The target was the myosin-2 essential light chain from Protostomia.

Target sequence: MAAFTEDQIIDFQEAFSIFDQKGDGKIQVTQIGDVLRALGQNPTEADVKRLSHQHRPEERISFEVFLPIMQSISRQRPVDTADDFIEGLRHFDKDGNGYISSAELRHLLTHLGEKLSDDEVEALLAGQEDSQGNVNYEEFVRNVLQG

Starting minibinder sequence: SRRQRERLGRFAFRQFEKFLREGNKIKAFRSGFFFIRYLYRNGDIDEEEFVKLLERLFRRLAQ

Backbone model:
Amino acid sequence: MAAFTEDQIIDFQEAFSIFDQKGDGKIQVTQIGDVLRALGQNPTEADVKRLSHQHRPEERISFEVFLPIMQSISRQRPVDTADDFIEGLRHFDKDGNGYISSAELRHLLTHLGEKLSDDEVEALLAGQEDSQGNVNYEEFVRNVLQG
Amino acid sequence: SRRQRERLGRFAFRQFEKFLREGNKIKAFRSGFFFIRYLYRNGDIDEEEFVKLLERLFRRLAQ
């Protein structure tokens, strides 16, 4: 059963309409990825290109054309369910080396968690900190999401 | 346009809350992060504001 509920269709139509700047019931092909992401999907650019390859980039498509694309993306297995969290944490990695300091991660956790104790923070960071006080945040995120 | 950004913000917030009620933290994060990044790429917020909003997003997900 690949059918969407009426509430889901209403949400899809609303997201679609927000990107319809002309108000003519259509969006540009180049906007498909953004509409999908606003709806909680995580398509790659390759996915978007593959599903929209019959349309020119400047072409405007209707909701009827968009909906099957949404269906196809929603049925795919996620490539990496942690990628969004990892990308978010990457913004704290100013050197771009894949690591953030343990002190900075503790700071984020105490501001993100509802009054986590030092013991709870240490439990989350157990085994994640290297000899220089740095944490591989990709590994950290994957460990947290597995739990 | 500014009106469209405001509409997108209200939509993203509603999606975020919906996915949280459903227990889908991944989709909740995607909805919130998409909007925060959208604002940053459009120049509506600077890097400091981006980091602050991202911290708030992670805080809401930890609840």

All structures and binding effects described here were predicted by computation, not measured.

Round 1 made the binder mutations F34K and E55I. F34, in helix 2, lay against target F19, D34, R37 and A38, while E55, in helix 3, touched target F92 and L108. Computed binding was far weaker than for the starting design, which remained the template, the best design so far. No reliable pose emerged. Putting a charge near target F19 and R37 was plausibly costly, though neither mutation was tested alone.

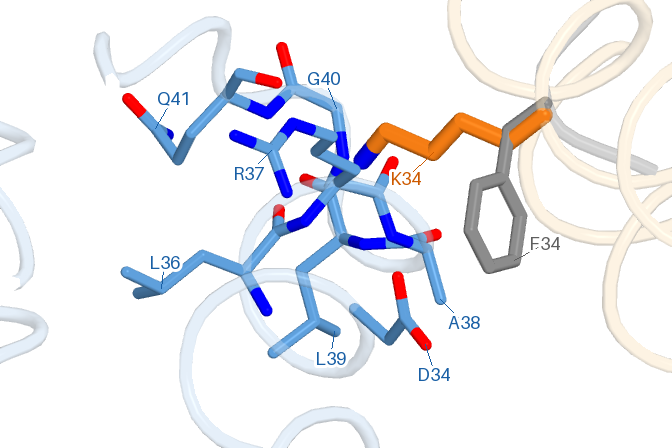
F34K overlaid on the template's pose, with the old side chain gray, the new one orange and target residues, including D34, R37 and A38, blue. In every panel, a dashed line is a polar contact in that particular model; only those that persist from model to model count as bonds in the text.

Round 2 combined L8V, K18R, F29T and R30D. In helix 1, L8 touched target I18 and F19, and K18 paired with target D11. In helix 2, F29 met target D84 and F85, while R30 bonded to the target's G40 backbone and D84 carboxylate. The variant was predicted to be a much worse binder than the template. Its placement was uncertain, but an aspartate facing target D84 could have turned attraction into repulsion.

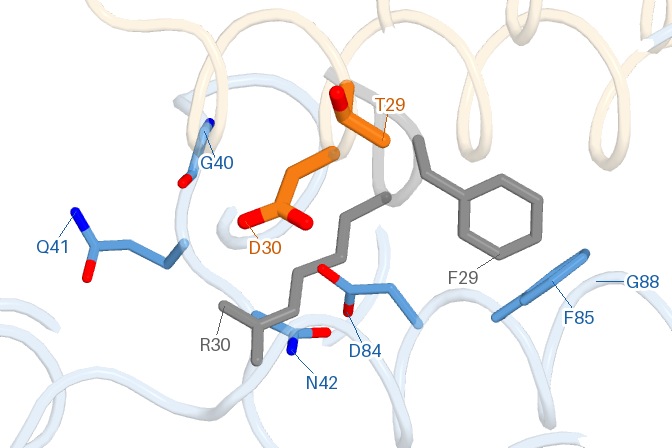
R30D and F29T near target G40, N42, D84 and F85.

Round 3 paired K18R with R30T, changing the residues that formed salt bridges with target D11 and D84, respectively. Predicted binding went down. R18 kept its bridge, whereas T30 merely rested on target G40 and T81, without the salt bridge or backbone hydrogen bond. That made the short threonine the likelier cause.

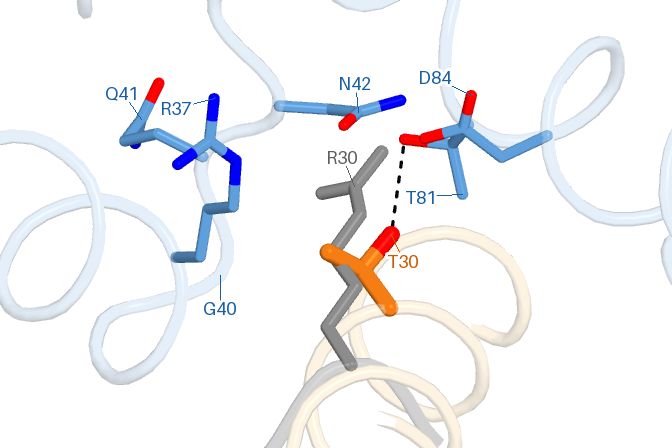
R30T beside target G40, T81 and D84.

Round 4 introduced Q4S, F34M, L54Y and R59H. Q4, in helix 1, hydrogen-bonded to target I18 and Q21, and F34 covered the patch around target F19. In helix 3, L54 touched target G88 and F92, and R59 touched target L112. The calculation gave far weaker binding. With no dependable pose, loss of the aromatic ring at position 34 was only one possible explanation.

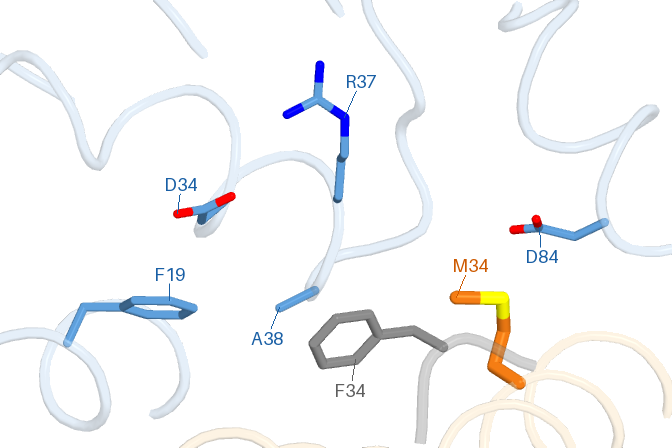
F34M among target F19, D34, R37 and A38.

Round 5 tested Q15M and R56E. Q15, in helix 1, hydrogen-bonded to target D11, and R56, in helix 3, grazed target L112. This variant was modelled as a better binder and became the template. M15 packed against target D11, E56 had no stable partner, and a shift in pose brought binder F19 onto target L39 and G40. Added nonpolar packing may have outweighed the lost hydrogen bond, although the mutations were not separated.

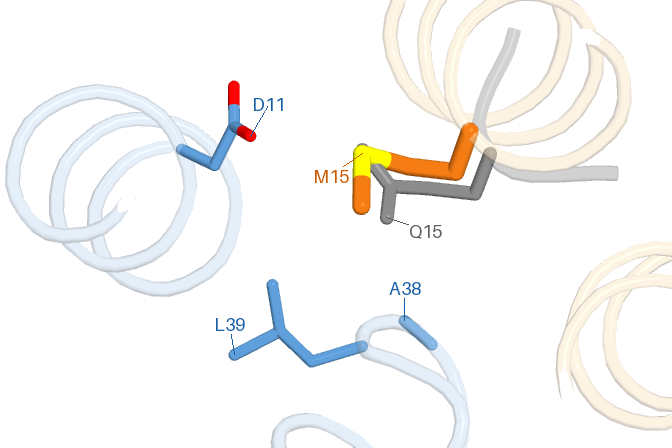
Q15M with target D11, A38 and L39.

Round 6 made F11R and R41N. F11, in helix 1, nestled among target D11, E14, A15, I18, A38 and L39, while R41, in helix 2, had no lasting contact. Predicted binding fell sharply. R11 gained a salt bridge to target D11 but left I18, A38 and L39. The pose moved, and binder Q4, R7 and R14 each lost a polar interaction. A new charge pair apparently could not replace a ring seated among hydrophobic side chains.

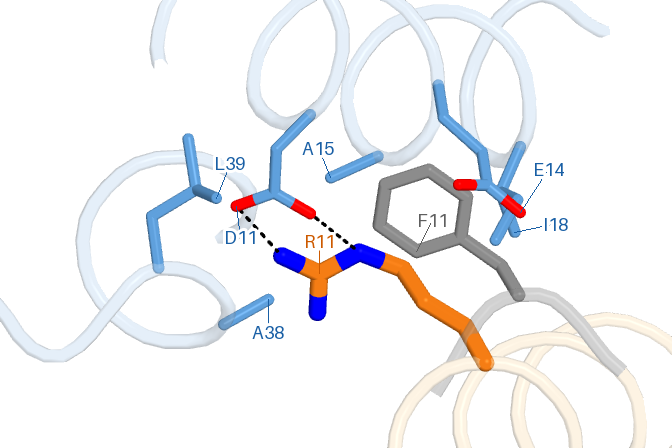
F11R among target D11, E14, A15, I18, A38 and L39.

Round 7 tried R7Y and F33Y. R7, in helix 1, hydrogen-bonded to target S17 and leaned on I18; F33, in helix 2, had no stable contact in this template. Binding was computed to be weaker. Y33 reached target D84 and G88, and Y7 still touched target I18, but the bond to S17 was gone. That loss may have cost more than the new packing returned.

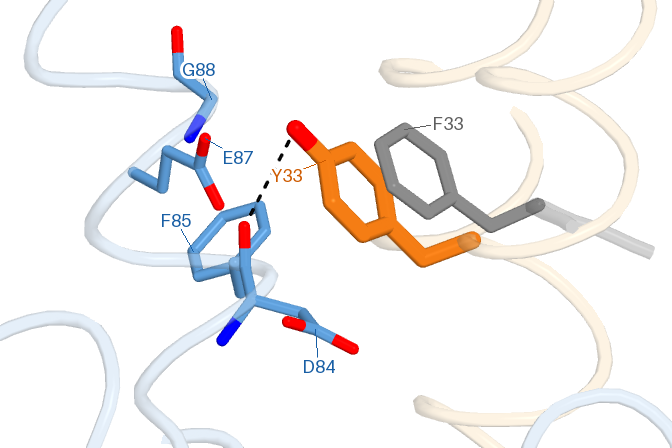
F33Y near target D84, F85, E87 and G88.

Round 8 joined F11Y to K27Q. F11 occupied the site lined by target A15, I18, A38 and L39, and K27, in helix 2, touched target G40. The variant was predicted to be a far poorer binder than the template, and it could not be placed with confidence. Burying a tyrosine hydroxyl without a partner would be a reasonable explanation, but K27Q could also have contributed.

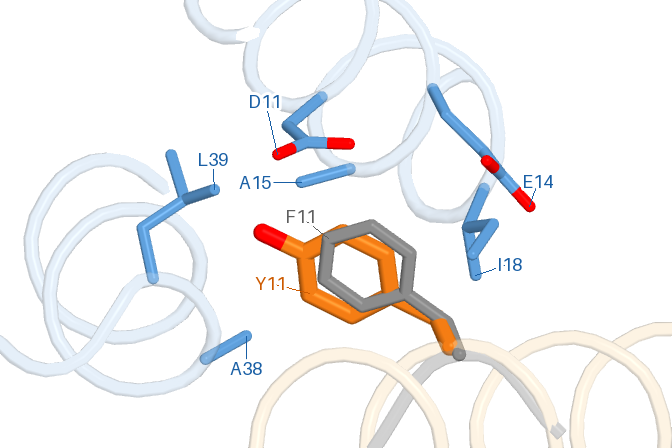
F11Y overlaid on the template's pose, with target A15, I18, A38 and L39.

Round 9 changed helix 3 with V51I and R59A, at positions that made no persistent target contact in this template. Predicted binding stayed about the same, and the template was kept. In a shifted pose, I51 met target F92, A59 met target L112 and binder L61 met target F85. These added contacts did not explain the lack of a gain.

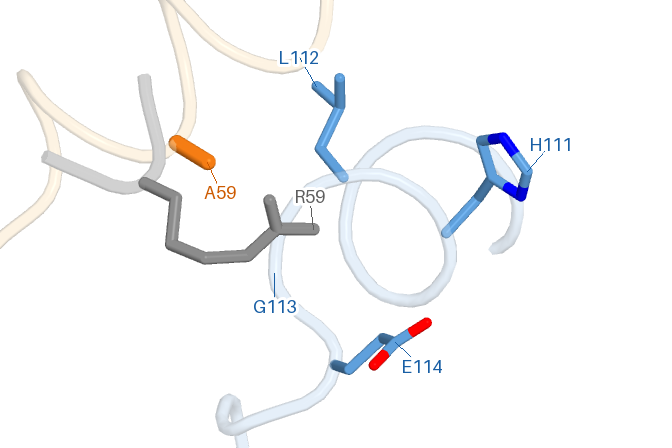
R59A near target H111, L112, G113 and E114.

Round 10 combined F11Y with F29A, S31A and R37H in helix 2. F11 sat in its hydrophobic site, S31 hydrogen-bonded to the backbone of target A38, and binder F29 and R37 had no regular partners. Computed binding was much weaker, with no trustworthy pose. The echo of round 8 strengthened the suspicion against tyrosine at position 11 without isolating it.

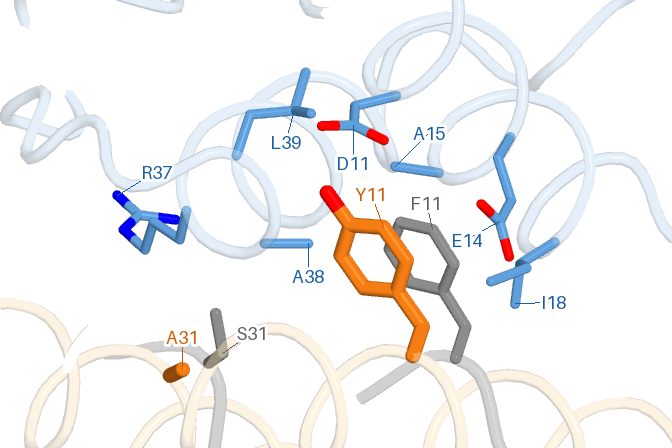
F11Y and S31A with target A15, I18, A38 and L39.

Round 11 made R30Q and F58L. R30 lay along the target's G40, Q41 and N42 loop and bonded to the G40 backbone, while F58, in helix 3, had no stable contact. The variant was a better predicted binder and became the template. As the pose adjusted, Q30 kept the loop packing and bonded to the backbone of target Q41; L58 found no partner. Glutamine seemed long and polar enough to serve this loop without a charge, though F58L may have shared in the gain.

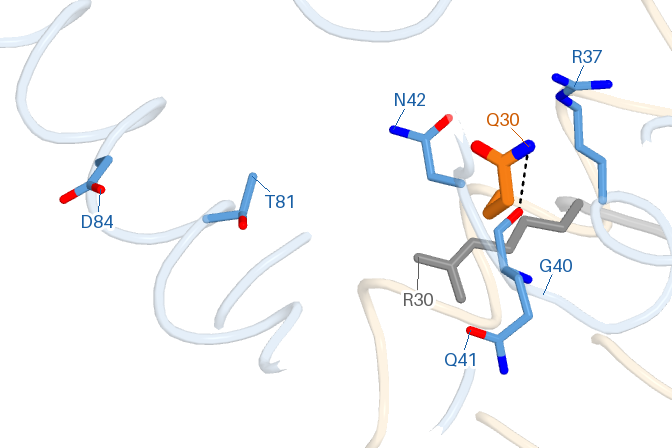
R30Q along target G40, Q41 and N42.

Round 12 introduced R14E, F29D, E47F and A62S. R14, in helix 1, formed salt bridges with target D11 and E14, whereas F29 and the helix 3 residues E47 and A62 made no lasting contact. Modelled binding dropped steeply, and the pose was unresolved. Placing a glutamate opposite acidic target residues was the most obvious liability among these mutations.

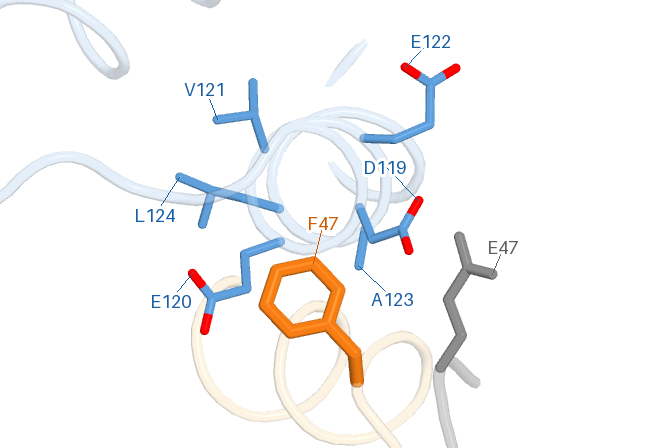
E47F overlaid on the template's pose, near target E120, A123 and L124.

Round 13 tested F13R, S31V, E49Q and E55I, spread over all three helices. Of the old residues, only S31 engaged the target consistently, through hydrogen bonds to the A38 and G40 backbone. The computation gave tighter binding, so all four mutations entered the template. The pose shifted, I55 packed against target L109, and V31 brushed target residues 37 to 40, while R13 and Q49 stayed unengaged. The hydrophobic contact from I55 may have helped, which would point to F34K as the trouble in round 1, but no mutation could be credited alone.

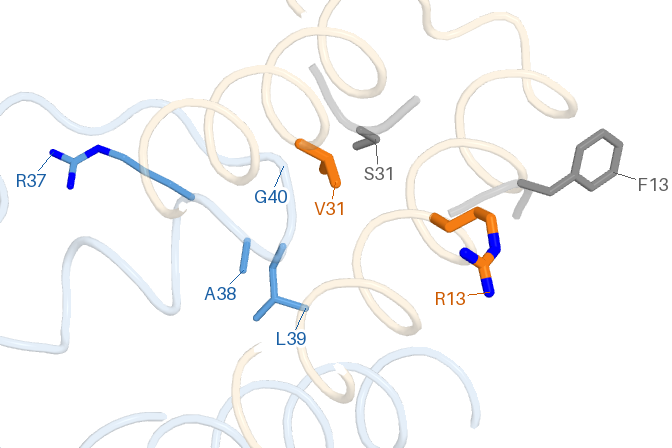
S31V and F13R with target R37, A38, L39 and G40.

Round 14 made Q4I, I26F, F29E and F34L. Q4 bonded to the backbone of target I18. In helix 2, I26 skimmed target T81, F29 now rested on target F85, and F34 held the patch around target F19. The variant was expected to bind far worse than the template. No pose was credible, so the lost hydrogen bonding group and the removal of either ring all remained candidate causes.

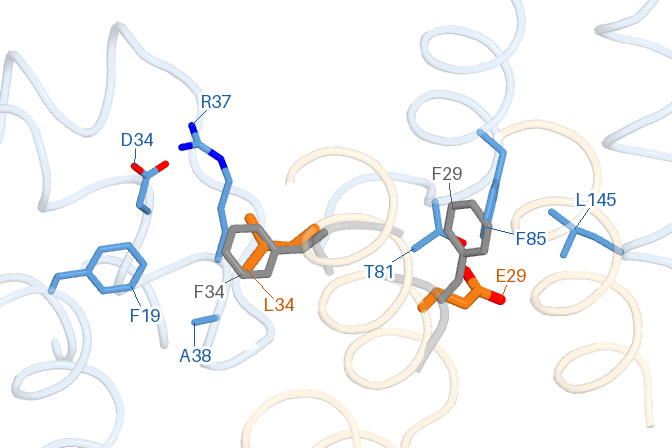
F34L and F29E near target F19, R37, A38 and F85.

Round 15 brought together R5S in helix 1 and I55L, L58F and L61I in helix 3. I55 touched target L109 and L58 touched target V144; the others had no consistent partner. Predicted binding held roughly level, leaving the template unchanged. L55 lost its contact, F58 reached target L89, I61 grazed target L145, and binder Q30 let go of target Q41. Gains and losses may have cancelled.

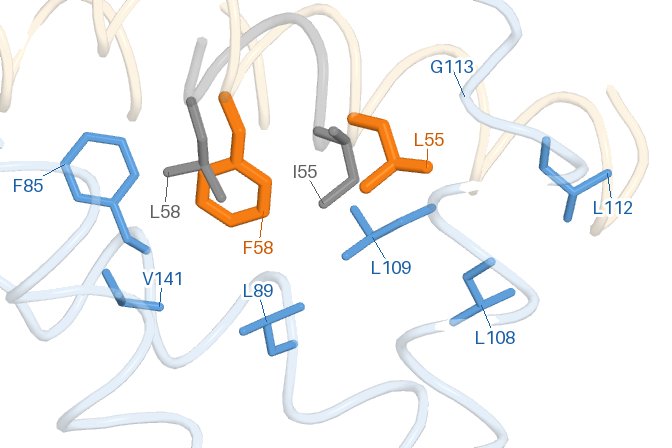
L58F and I55L with target F85, L89, L109 and L112.

Round 16 paired F34N with V51I. Binder F34 lay against target F19, D34, R37 and A38, and V51 now touched target F92. Binding was calculated to be weaker. N34 hydrogen-bonded to the backbone of target R37 and Q41, and I51 spread across target L89, F92 and L108. However, most of the ring's packing vanished, binder F19 left target L39 and G40, and Q30 lost its backbone bond. Polar bonds from a small side chain seemed a poor trade for a broad nonpolar face.

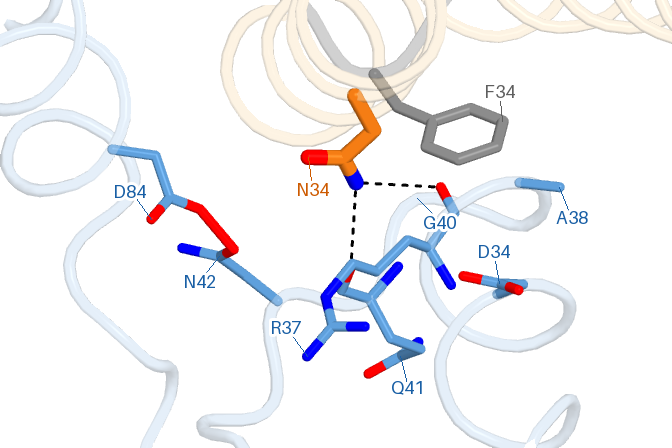
F34N near target D34, R37, A38 and Q41.

Round 17 tried Q4I, R7Y, K25H and F34W. Q4 and R7 hydrogen-bonded to target I18 and S17, respectively, K25 in helix 2 had no stable contact, and F34 occupied its usual patch. Predicted binding went down a long way. In the altered pose, W34 retained the ring's partners and added a hydrogen bond to target D34, while I4 and Y7 kept only their packing. The lost helix 1 bonds were a plausible cause, consistent with round 7, though tryptophan's bulk could also have mattered.

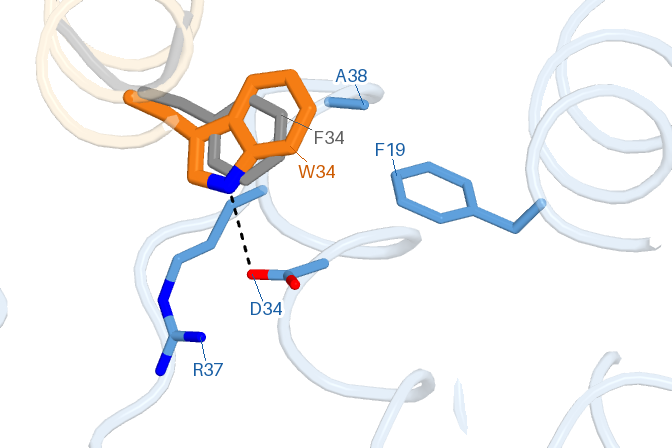
F34W with target F19, D34, R37 and A38, the earlier binder overlaid on the variant's pose.

Round 18 combined K25R, Q30N, E56I and L58I. K25 lacked a partner, Q30 bonded to the backbone of target Q41, E56 lightly touched target L116, and L58 met target V144. The variant was predicted to be about as good a binder as the template, which was retained. With the pose shifted, N30 bonded to target T81 and the G40 backbone, I58 met target F85 and V144, R25 grazed the target's C terminus, and I56 had no firm contact. The shorter amide apparently found another way to hold the loop.

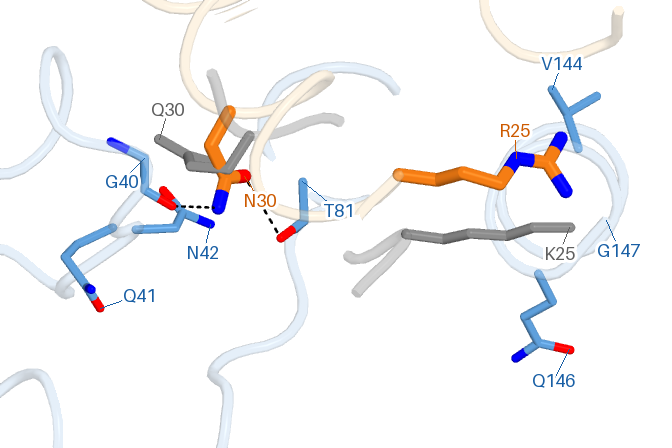
Q30N and K25R with target G40, Q41, T81, V144 and Q146.

The best design overall was the template from round 13, predicted to bind far better than the start. It carried Q15M and R56E from round 5, R30Q and F58L from round 11, and F13R, S31V, E49Q and E55I from round 13. Its interface was modelled with confidence, despite binder R37 lying near the like charge of target R37.

Final sequence: SRRQRERLGRFARRMFEKFLREGNKIKAFQVGFFFIRYLYRNGDIDEEQFVKLLIELLRRLAQ

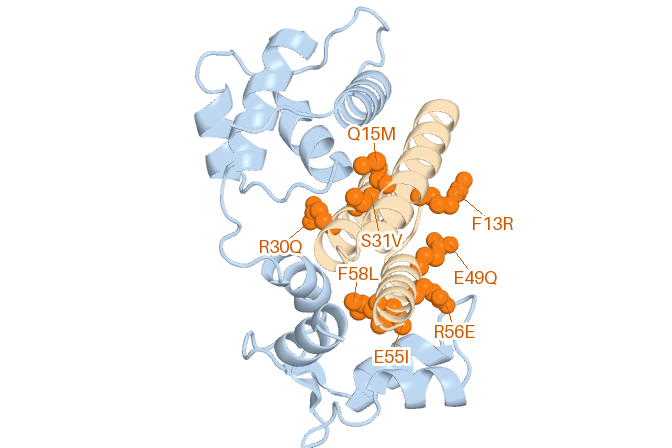
The final complex, with the target pale blue, the binder pale orange and side chains changed from the start as orange spheres.

For this target, the predictions favored phenylalanine at binder positions 11 and 34, the first seated among target A15, I18, A38 and L39, the second against target F19, D34, R37 and A38. Every variant replacing either ring lost predicted binding, although each carried other mutations too. Along helix 1, they favored hydrogen bond donors at Q4 and R7 for target I18 and S17, a positive R14 for target D11 and E14, and nonpolar packing from binder L8, M15 and F19. In helix 2, an amide at position 30 suited the target's G40 to N42 loop, and F29 covered target F85. Helix 3 was more tolerant, with hydrophobic residues at 51, 55 and 58 facing target F92, L109 and V144. The changes to avoid, by these predictions, were replacing the rings at 11 and 34, stripping the hydrogen bonds from 4 and 7, and putting acidic residues at 14, 29 or 30.